# Mutating a minibinder against a response regulatory domain

A tryptophan on one of the target's helices marks this site, with methionine-rich and proline-bearing loops nearby. The target is a response regulatory domain-containing protein from unclassified Candidatus Omnitrophota, possibly just one domain of it, and the binder is a 94-residue minibinder. All structures and outcomes here are computed, and none has been measured.

Target sequence: MAKRILIVEDEAKAAQSLQQRLQAAGYEVTLAADGVNGWQHAQRQPPDLAVVDLMMPDMDGWRFIQRLKGDERLKGIPVIILSALVDVEGPPRSFEQGDYFLAKPVIFDHLLKKIQDLLGSTRERPRAPGPA

Starting binder: SESPRAIVERHFLDMEELAKSFAEIFLDDGNYDVGEFMFDFRFQRLHARHNARRDLERNGVKNPEEYLKIFDELADEAEKRFEKEFEEEAKRRQ

The predicted pose of the binder on its target:
Amino acid sequence: MAKRILIVEDEAKAAQSLQQRLQAAGYEVTLAADGVNGWQHAQRQPPDLAVVDLMMPDMDGWRFIQRLKGDERLKGIPVIILSALVDVEGPPRSFEQGDYFLAKPVIFDHLLKKIQDLLGSTRERPRAPGPA
Amino acid sequence: SESPRAIVERHFLDMEELAKSFAEIFLDDGNYDVGEFMFDFRFQRLHARHNARRDLERNGVKNPEEYLKIFDELADEAEKRFEKEFEEEAKRRQ
């Protein structure tokens, strides 16, 4: 069964490009253009991993992450977090607890490797089942 | 229309609300690592500042950095407060 990836990204061309490349790599990929739709998708069909763009307006990416991490069923889903703000004298580039931070512009092979590391490693967290 | 100062203060308050929510998530999960929490806080701060600048520019503000100094002062004070309050609450729960 193919691993499912949810991409939360408001730039349609960027989202479609990532979707096409990840599908070619063997993943099922769902796109959400904002955090609200991303949350609805995650509740209906929990992904195995989410890719979230923080450059969306109104802290929308952060609010999506908040909803995932606050849900007992979904908080174990790893999140790869994309931001263009990485190199502004910043702190470390990765979240702890199984999440990863990647700088934009995204290098696809780097993203793919992080996805494979998170999904191909020994995952101890249970996969969240579908709806409640 | 919203003044430049009001734009900055609104984006600061939005960040503050979010940070309170993440603090509760950390604490409810039993994660009392203040360093991990403050890393997230600083990252949220970077994005809130970016969004405030974007709104200032979209509203025709010619020198947004002048108003972003207000954001920075509020956020500097909040950073100290959130760090202290997280540590204190983590102690109470341990």

The binder's first helix lies along the target helix carrying Trp62, Arg63 and Gln66. Its second helix also meets Trp62 and reaches the loops around target Met55, Leu85 and Phe95. Each round mutates the binder in its best form so far, called the incumbent.

## Round 1: Glu36Tyr

The Glu36Tyr variant is predicted to bind far more weakly than the incumbent. Glu36, on the second helix, sits near the like charge of target Glu96. Tyrosine removes that charge but adds a bulky ring, which may fit poorly here. The variant cannot be placed reliably on the target, so the cause is uncertain.

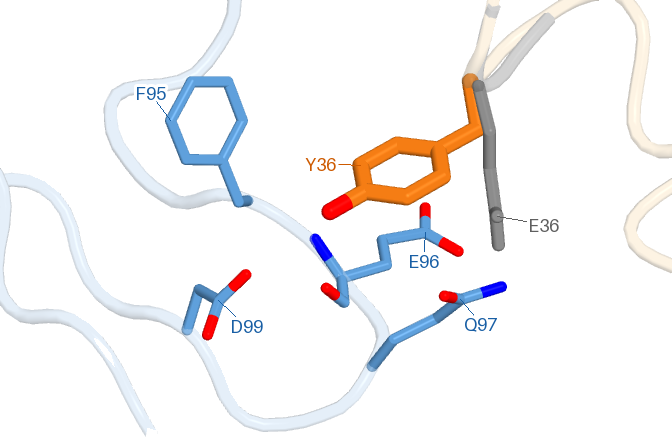
Glu36Tyr laid onto the earlier pose near target Phe95, Glu96 and Gln97, with the old side chain gray, the new one orange and target residues blue. Dashes in these pictures mark polar contacts in a single prediction; the text follows the consensus of the predictions, so the two can differ.

## Round 2: Phe39Met/Gln44Asp

For Phe39Met/Gln44Asp, predicted binding is much lower. On the second helix, Phe39 rests against target Pro91, Pro92 and Phe95, and Gln44 against Trp62. The variant has no dependable pose. Losing a flat ring or putting a carboxylate beside the tryptophan could each be costly.

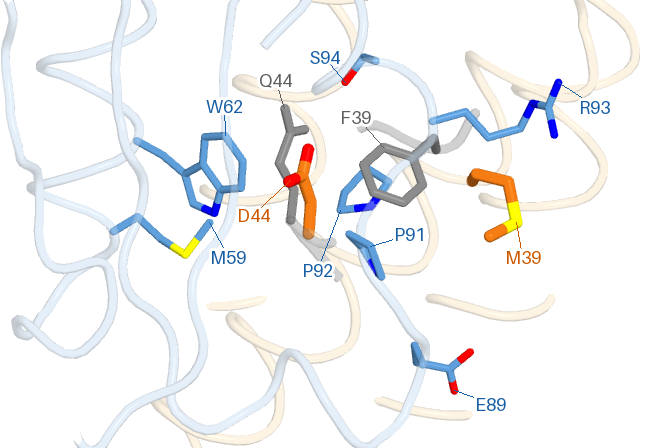
Phe39Met/Gln44Asp with target Met59, Trp62, Pro91 and Pro92.

## Round 3: Asp29Trp/His47Asp/Arg54Leu

Asp29Trp/His47Asp/Arg54Leu, placed in the incumbent, sharply reduces predicted binding. Binder Asp29 forms a salt bridge with target Lys75, and binder Arg54 hydrogen-bonds to the backbone of target Met55. His47 nestles among target Leu54, Met59, Trp62 and Leu85 while hydrogen-bonding to Ser83. Aspartate plausibly suits that greasy pocket badly, but with three changes and no trustworthy pose, the blame cannot be assigned.

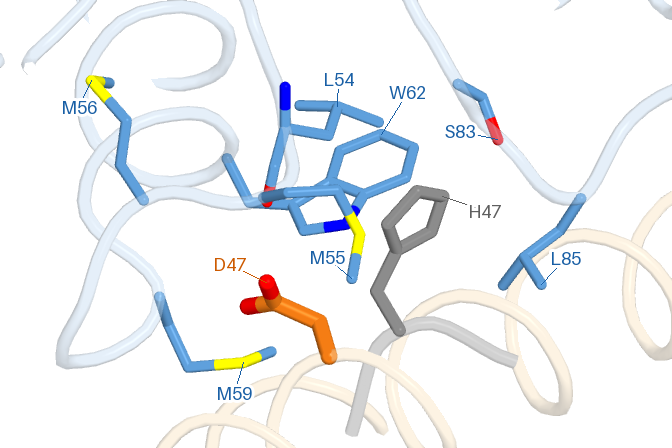
His47Asp among target Leu54, Met59, Trp62, Ser83 and Leu85.

## Round 4: Asp14Glu/Glu36Tyr

The Asp14Glu/Glu36Tyr variant is expected to bind far more weakly than the incumbent. Asp14, on the first helix, only grazes target Arg63, and glutamate offers the same charge with more reach. The pose is again uncertain. Glu36Tyr already causes a large drop alone, so this says little about Glu14.

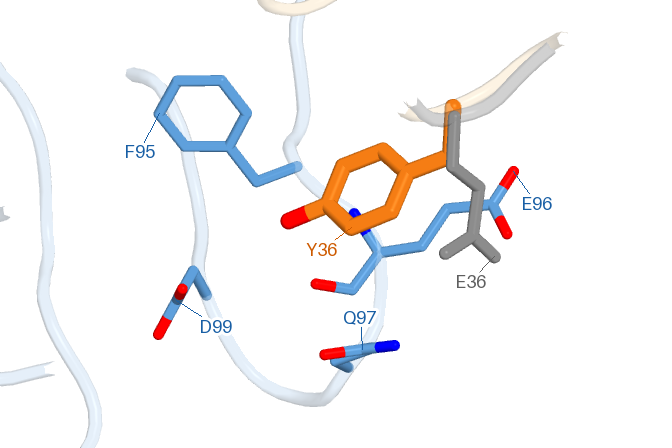
Glu36Tyr from this variant, laid onto the earlier pose near target Phe95, Glu96 and Gln97.

## Round 5: Glu36Asp/Ala48Asn

For Glu36Asp/Ala48Asn, computed binding is much lower. Aspartate retains the negative charge that lies near target Glu96. Ala48, on the second helix, touches target Met59, where a larger, polar asparagine may be unwelcome. No reliable pose emerges, and the two effects remain entangled.

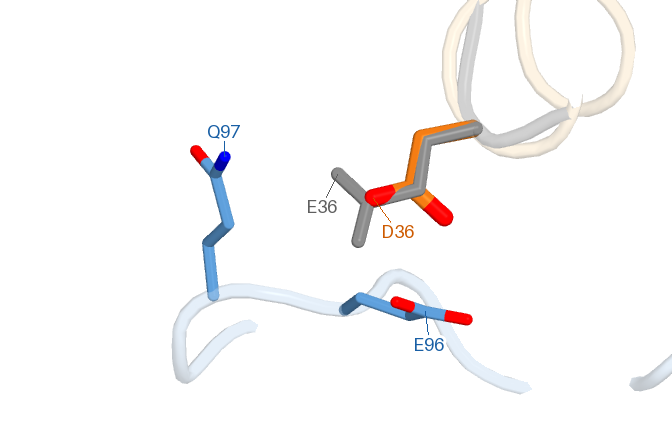
Glu36Asp laid onto the earlier pose near target Glu96 and Gln97.

## Round 6: His47Ile

His47Ile shifts predicted binding steeply downward. Isoleucine is hydrophobic, like most of the pocket, but it lacks the flat ring and cannot hydrogen-bond to target Ser83. The variant finds no convincing placement. This single change suggests that the pocket needs more than a nonpolar filler.

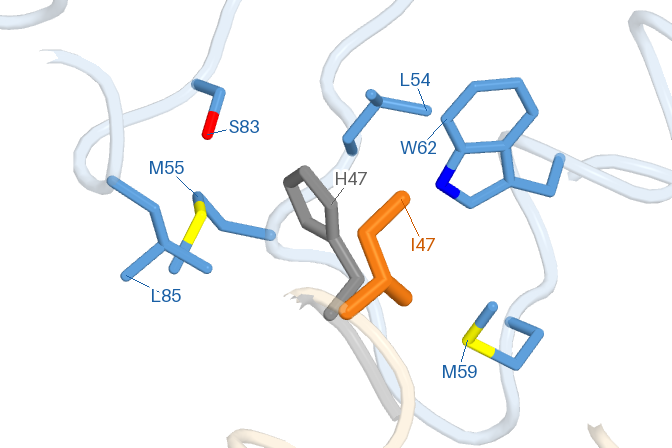
His47Ile laid onto the earlier pose among target Leu54, Trp62, Ser83 and Leu85.

## Round 7: His47Val

The His47Val variant is predicted to bind far more weakly than the incumbent. Valine is smaller than isoleucine, equally unable to bond with target Ser83, and also leaves the pose unresolved. Histidine's combination of ring shape and polar nitrogens is probably what suits this pocket. The starting design remains the incumbent.

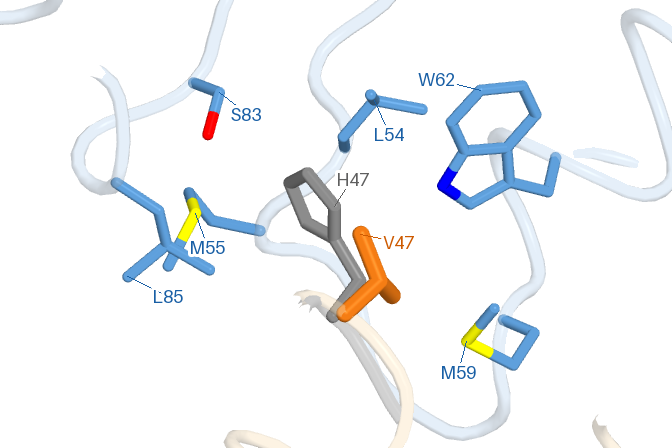
His47Val laid onto the earlier pose among target Leu54, Trp62, Ser83 and Leu85.

## Round 8: Lys20Ala/Ser21Ala

For Lys20Ala/Ser21Ala, predicted binding is higher. Position 20 has no lasting target contact before or after. Ser21 hydrogen-bonds to target Gln66, and Ala21 gives up that bond while still resting against the same residue. The contacts do not explain the gain, though alanine's preference for helices may steady the first helix. Both mutations enter the incumbent.

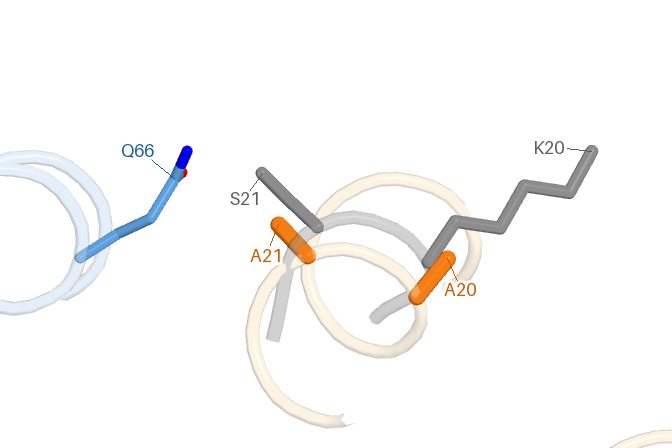
Lys20Ala/Ser21Ala with target Gln66.

## Round 9: Leu18Tyr/Asp40Trp

Leu18Tyr/Asp40Trp, introduced into the incumbent, greatly weakens modelled binding. Leu18, on the first helix, fits among target Met59, Trp62, Arg63 and Gln66, while Asp40, on the second, just brushes Trp62. Two large rings may crowd the tryptophan, although either could be responsible and the variant has no credible pose.

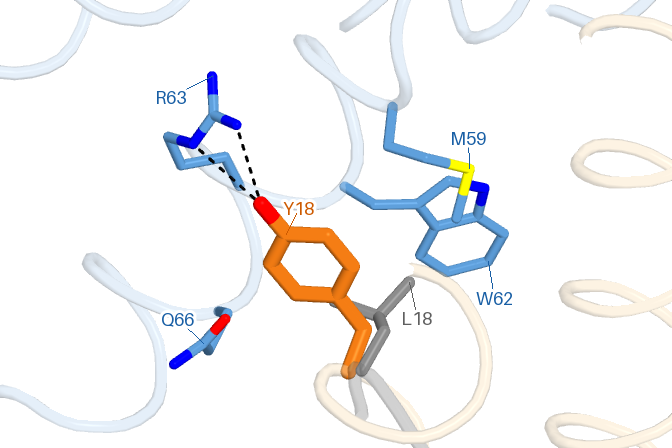
Leu18Tyr among target Met59, Trp62, Arg63 and Gln66.

## Round 10: Asp14Asn/Glu17Ile/Glu36Lys

The Asp14Asn/Glu17Ile/Glu36Lys variant is computed to bind far more weakly than the incumbent. In the incumbent, Asp14 now holds the salt bridge to target Arg63 that Glu17 made at the start, and neither Glu17 nor Glu36 has a steady contact. Removing both acids near Arg63 may leave it without a partner. The pose is unreliable, however, and Lys36 could also contribute.

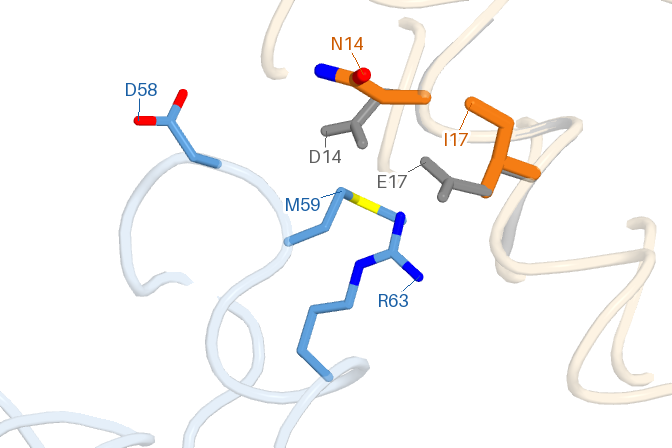
Asp14Asn/Glu17Ile laid onto the earlier pose near target Asp58, Met59 and Arg63.

## Round 11: Asp29Ala/Gln44Met/Asn51Phe

For Asp29Ala/Gln44Met/Asn51Phe, expected binding is higher. Ala29 gives up the salt bridge to target Lys75. Met44 keeps glutamine's contact with target Trp62 and adds Met59. Further along the second helix, Asn51 only skims target Asp58 and Met59, whereas Phe51 lies against Met55, Met56 and Pro57. Binder Arg54 also gains contact with Pro57.

Methionine and proline offer good nonpolar surfaces for an aromatic ring or another methionine, so wider coverage of this loop likely explains the gain. No single mutation can be credited, and all three are carried forward.

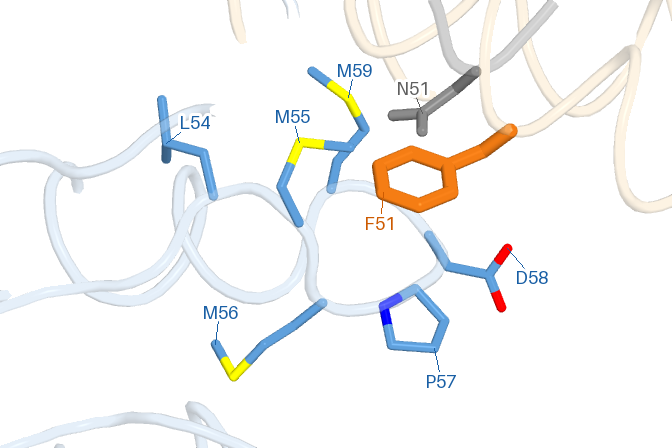
Asn51Phe beside target Met55, Met56, Pro57, Asp58 and Met59.

## Round 12: Glu36Asn

Glu36Asn leaves predicted binding about where it was. Glu36 now lightly touches target Ser94, while Asn36 leans on Arg93, and binder Arg54 loses its contact with Pro57. In this background, position 36 evidently tolerates a small neutral amide and need not be acidic. The incumbent keeps Glu36.

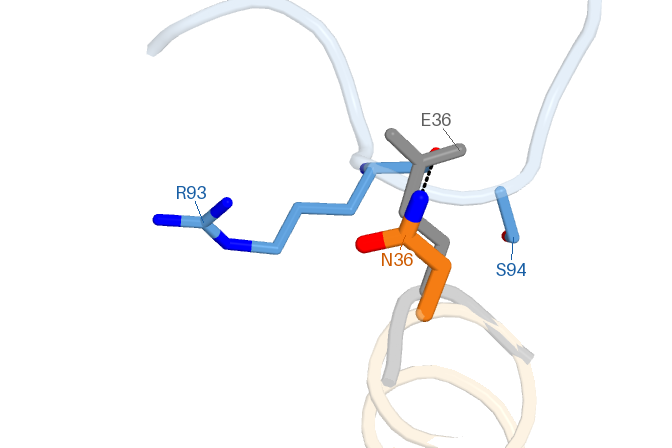
Glu36Asn near target Arg93 and Ser94.

## Round 13: Glu83Lys

The Glu83Lys variant is predicted to bind on par with the incumbent. This position is on the binder's third helix, and neither side chain has a persistent target contact, which probably explains why reversing the charge matters so little. The mutation is not kept.

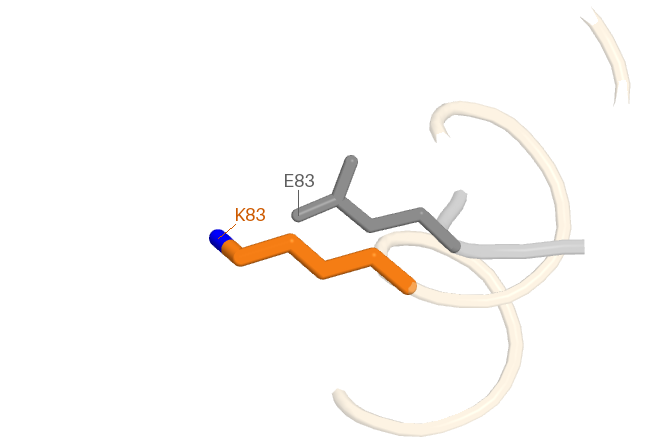
Glu83Lys, with no target residue close enough to be drawn.

## Round 14: Ala21Gly/Phe22Glu

For Ala21Gly/Phe22Glu, modelled binding is lower. Gly21 retains only a faint contact with target Gln66. Phe22, on the first helix, sits among target Trp62, Ile65, Gln66 and Phe95, and Glu22 trades all that packing for a hydrogen bond to Gln66. The backbone of binder Leu18 also bonds to Gln66, but Ala48 loses target Met59 and Arg54 loses target Pro57.

The new polar bonds apparently fail to repay the lost nonpolar contact, and glycine may also loosen the helix.

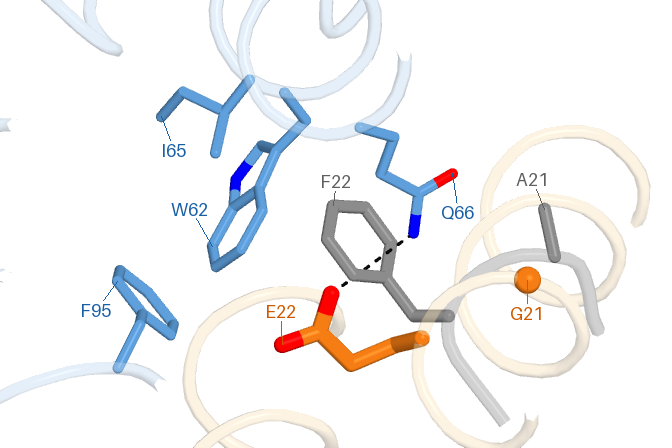
Ala21Gly/Phe22Glu with target Trp62, Ile65, Gln66 and Phe95.

## Round 15: Phe39Tyr/Phe51Lys

Phe39Tyr/Phe51Lys shifts predicted binding unfavorably. Tyr39 rests on target Arg93, as Phe39 does in the incumbent, and binder Asp40 gains contact there too. Lys51 hydrogen-bonds to the backbone of target Leu54, Met56 and Asp58 and touches Met55 and Asp58, but gives up the ring's packing with Met56 and Pro57. Binder Ala48 and Arg54 again lose their contacts with target Met59 and Pro57.

Position 51 changes more and is the likelier cause, though it is not isolated. Stripping water from a charged amine may cost more than its new bonds return.

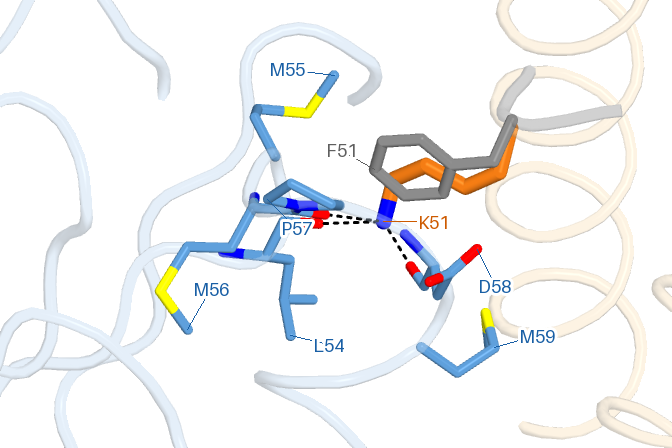
Phe51Lys beside target Leu54, Met55, Met56, Pro57 and Asp58.

## Round 16: Asp14Pro/Phe22Tyr

The Asp14Pro/Phe22Tyr variant is predicted to bind far more weakly than the incumbent. Pro14 forfeits the salt bridge to target Arg63, only grazing it and Met59, and may distort the first helix. Tyr22 hydrogen-bonds to the backbone of target Trp62 and picks up Ser94, but loses Ile65.

Elsewhere, binder Asp40 gains target Pro92 and a bond to the Arg93 backbone, and Phe43 gains Leu85. Binder Ile25 loses target Lys69, and His47 loses both Leu54 and its bond to Ser83. Either mutation could drive this rearrangement, and the disturbance at His47 may be especially costly.

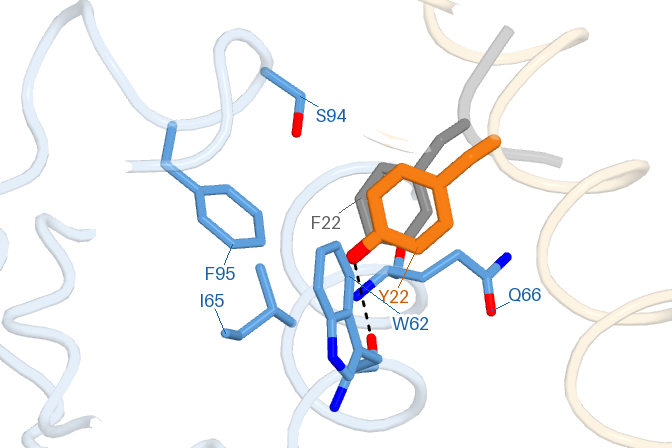
Phe22Tyr with target Trp62, Ile65, Gln66, Ser94 and Phe95.

## Round 17: Asp40Val

For Asp40Val, predicted binding is higher. Asp40 makes only glancing contact with target Trp62, Ser94 and Phe95, whereas Val40 settles against all three. A compact hydrophobic side chain probably suits the space between the two aromatic rings better than a carboxylate, which prefers water. The gain belongs to this single mutation, and it is kept.

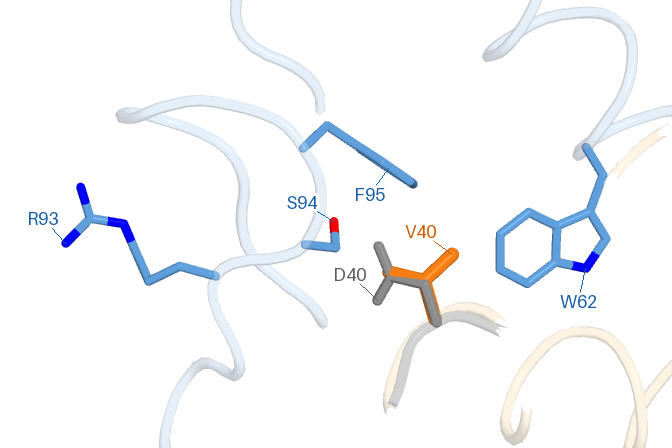
Asp40Val with target Trp62, Ser94 and Phe95.

## The resulting design

The best design overall carries Lys20Ala/Ser21Ala/Asp29Ala/Asp40Val/Gln44Met/Asn51Phe. It is predicted to bind far more strongly than the starting design, and its interface is modelled with confidence.

Final binder: SESPRAIVERHFLDMEELAAAFAEIFLDAGNYDVGEFMFVFRFMRLHARHFARRDLERNGVKNPEEYLKIFDELADEAEKRFEKEFEEEAKRRQ

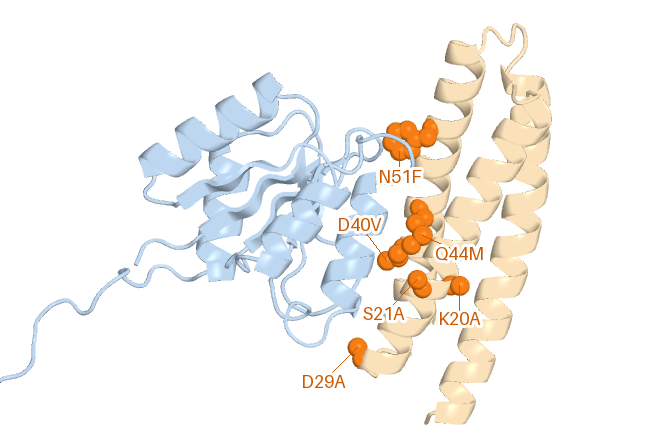
The whole final complex, with the target pale blue, the binder pale orange and side chains that differ from the start as orange spheres.

## What this target wants from a binder

The predictions favor a largely nonpolar face around target Trp62, formed by binder Leu18, Phe22, Val40, Phe43 and Met44. They favor small alanines at binder positions 21 and 48, against target Gln66 and Met59, and phenylalanine at 51, over the Met55 to Met59 loop. Binder Ile25, Phe26, Phe39, Leu46 and His50 extend the contact. The evidence is direct for Val40, while the other mutations were adopted in groups.

Two polar contacts accompany this face. Binder His47 fills a hydrophobic pocket while bonding to target Ser83, and both single replacements cause large predicted losses. An acid at binder position 14 pairs with target Arg63, though its value is never isolated. Binder Asp55 remains near the like charge of target Asp58, an untested point.

The predictions disfavor branched aliphatic residues at binder position 47 and tyrosine at 36. With less certainty, they also argue against charges at 22, 44, 47 and 51, large rings at 18 or 40, and proline or glycine in the first helix. Overall they favor well-fitted nonpolar contact over extra hydrogen bonds, provided His47 keeps its place.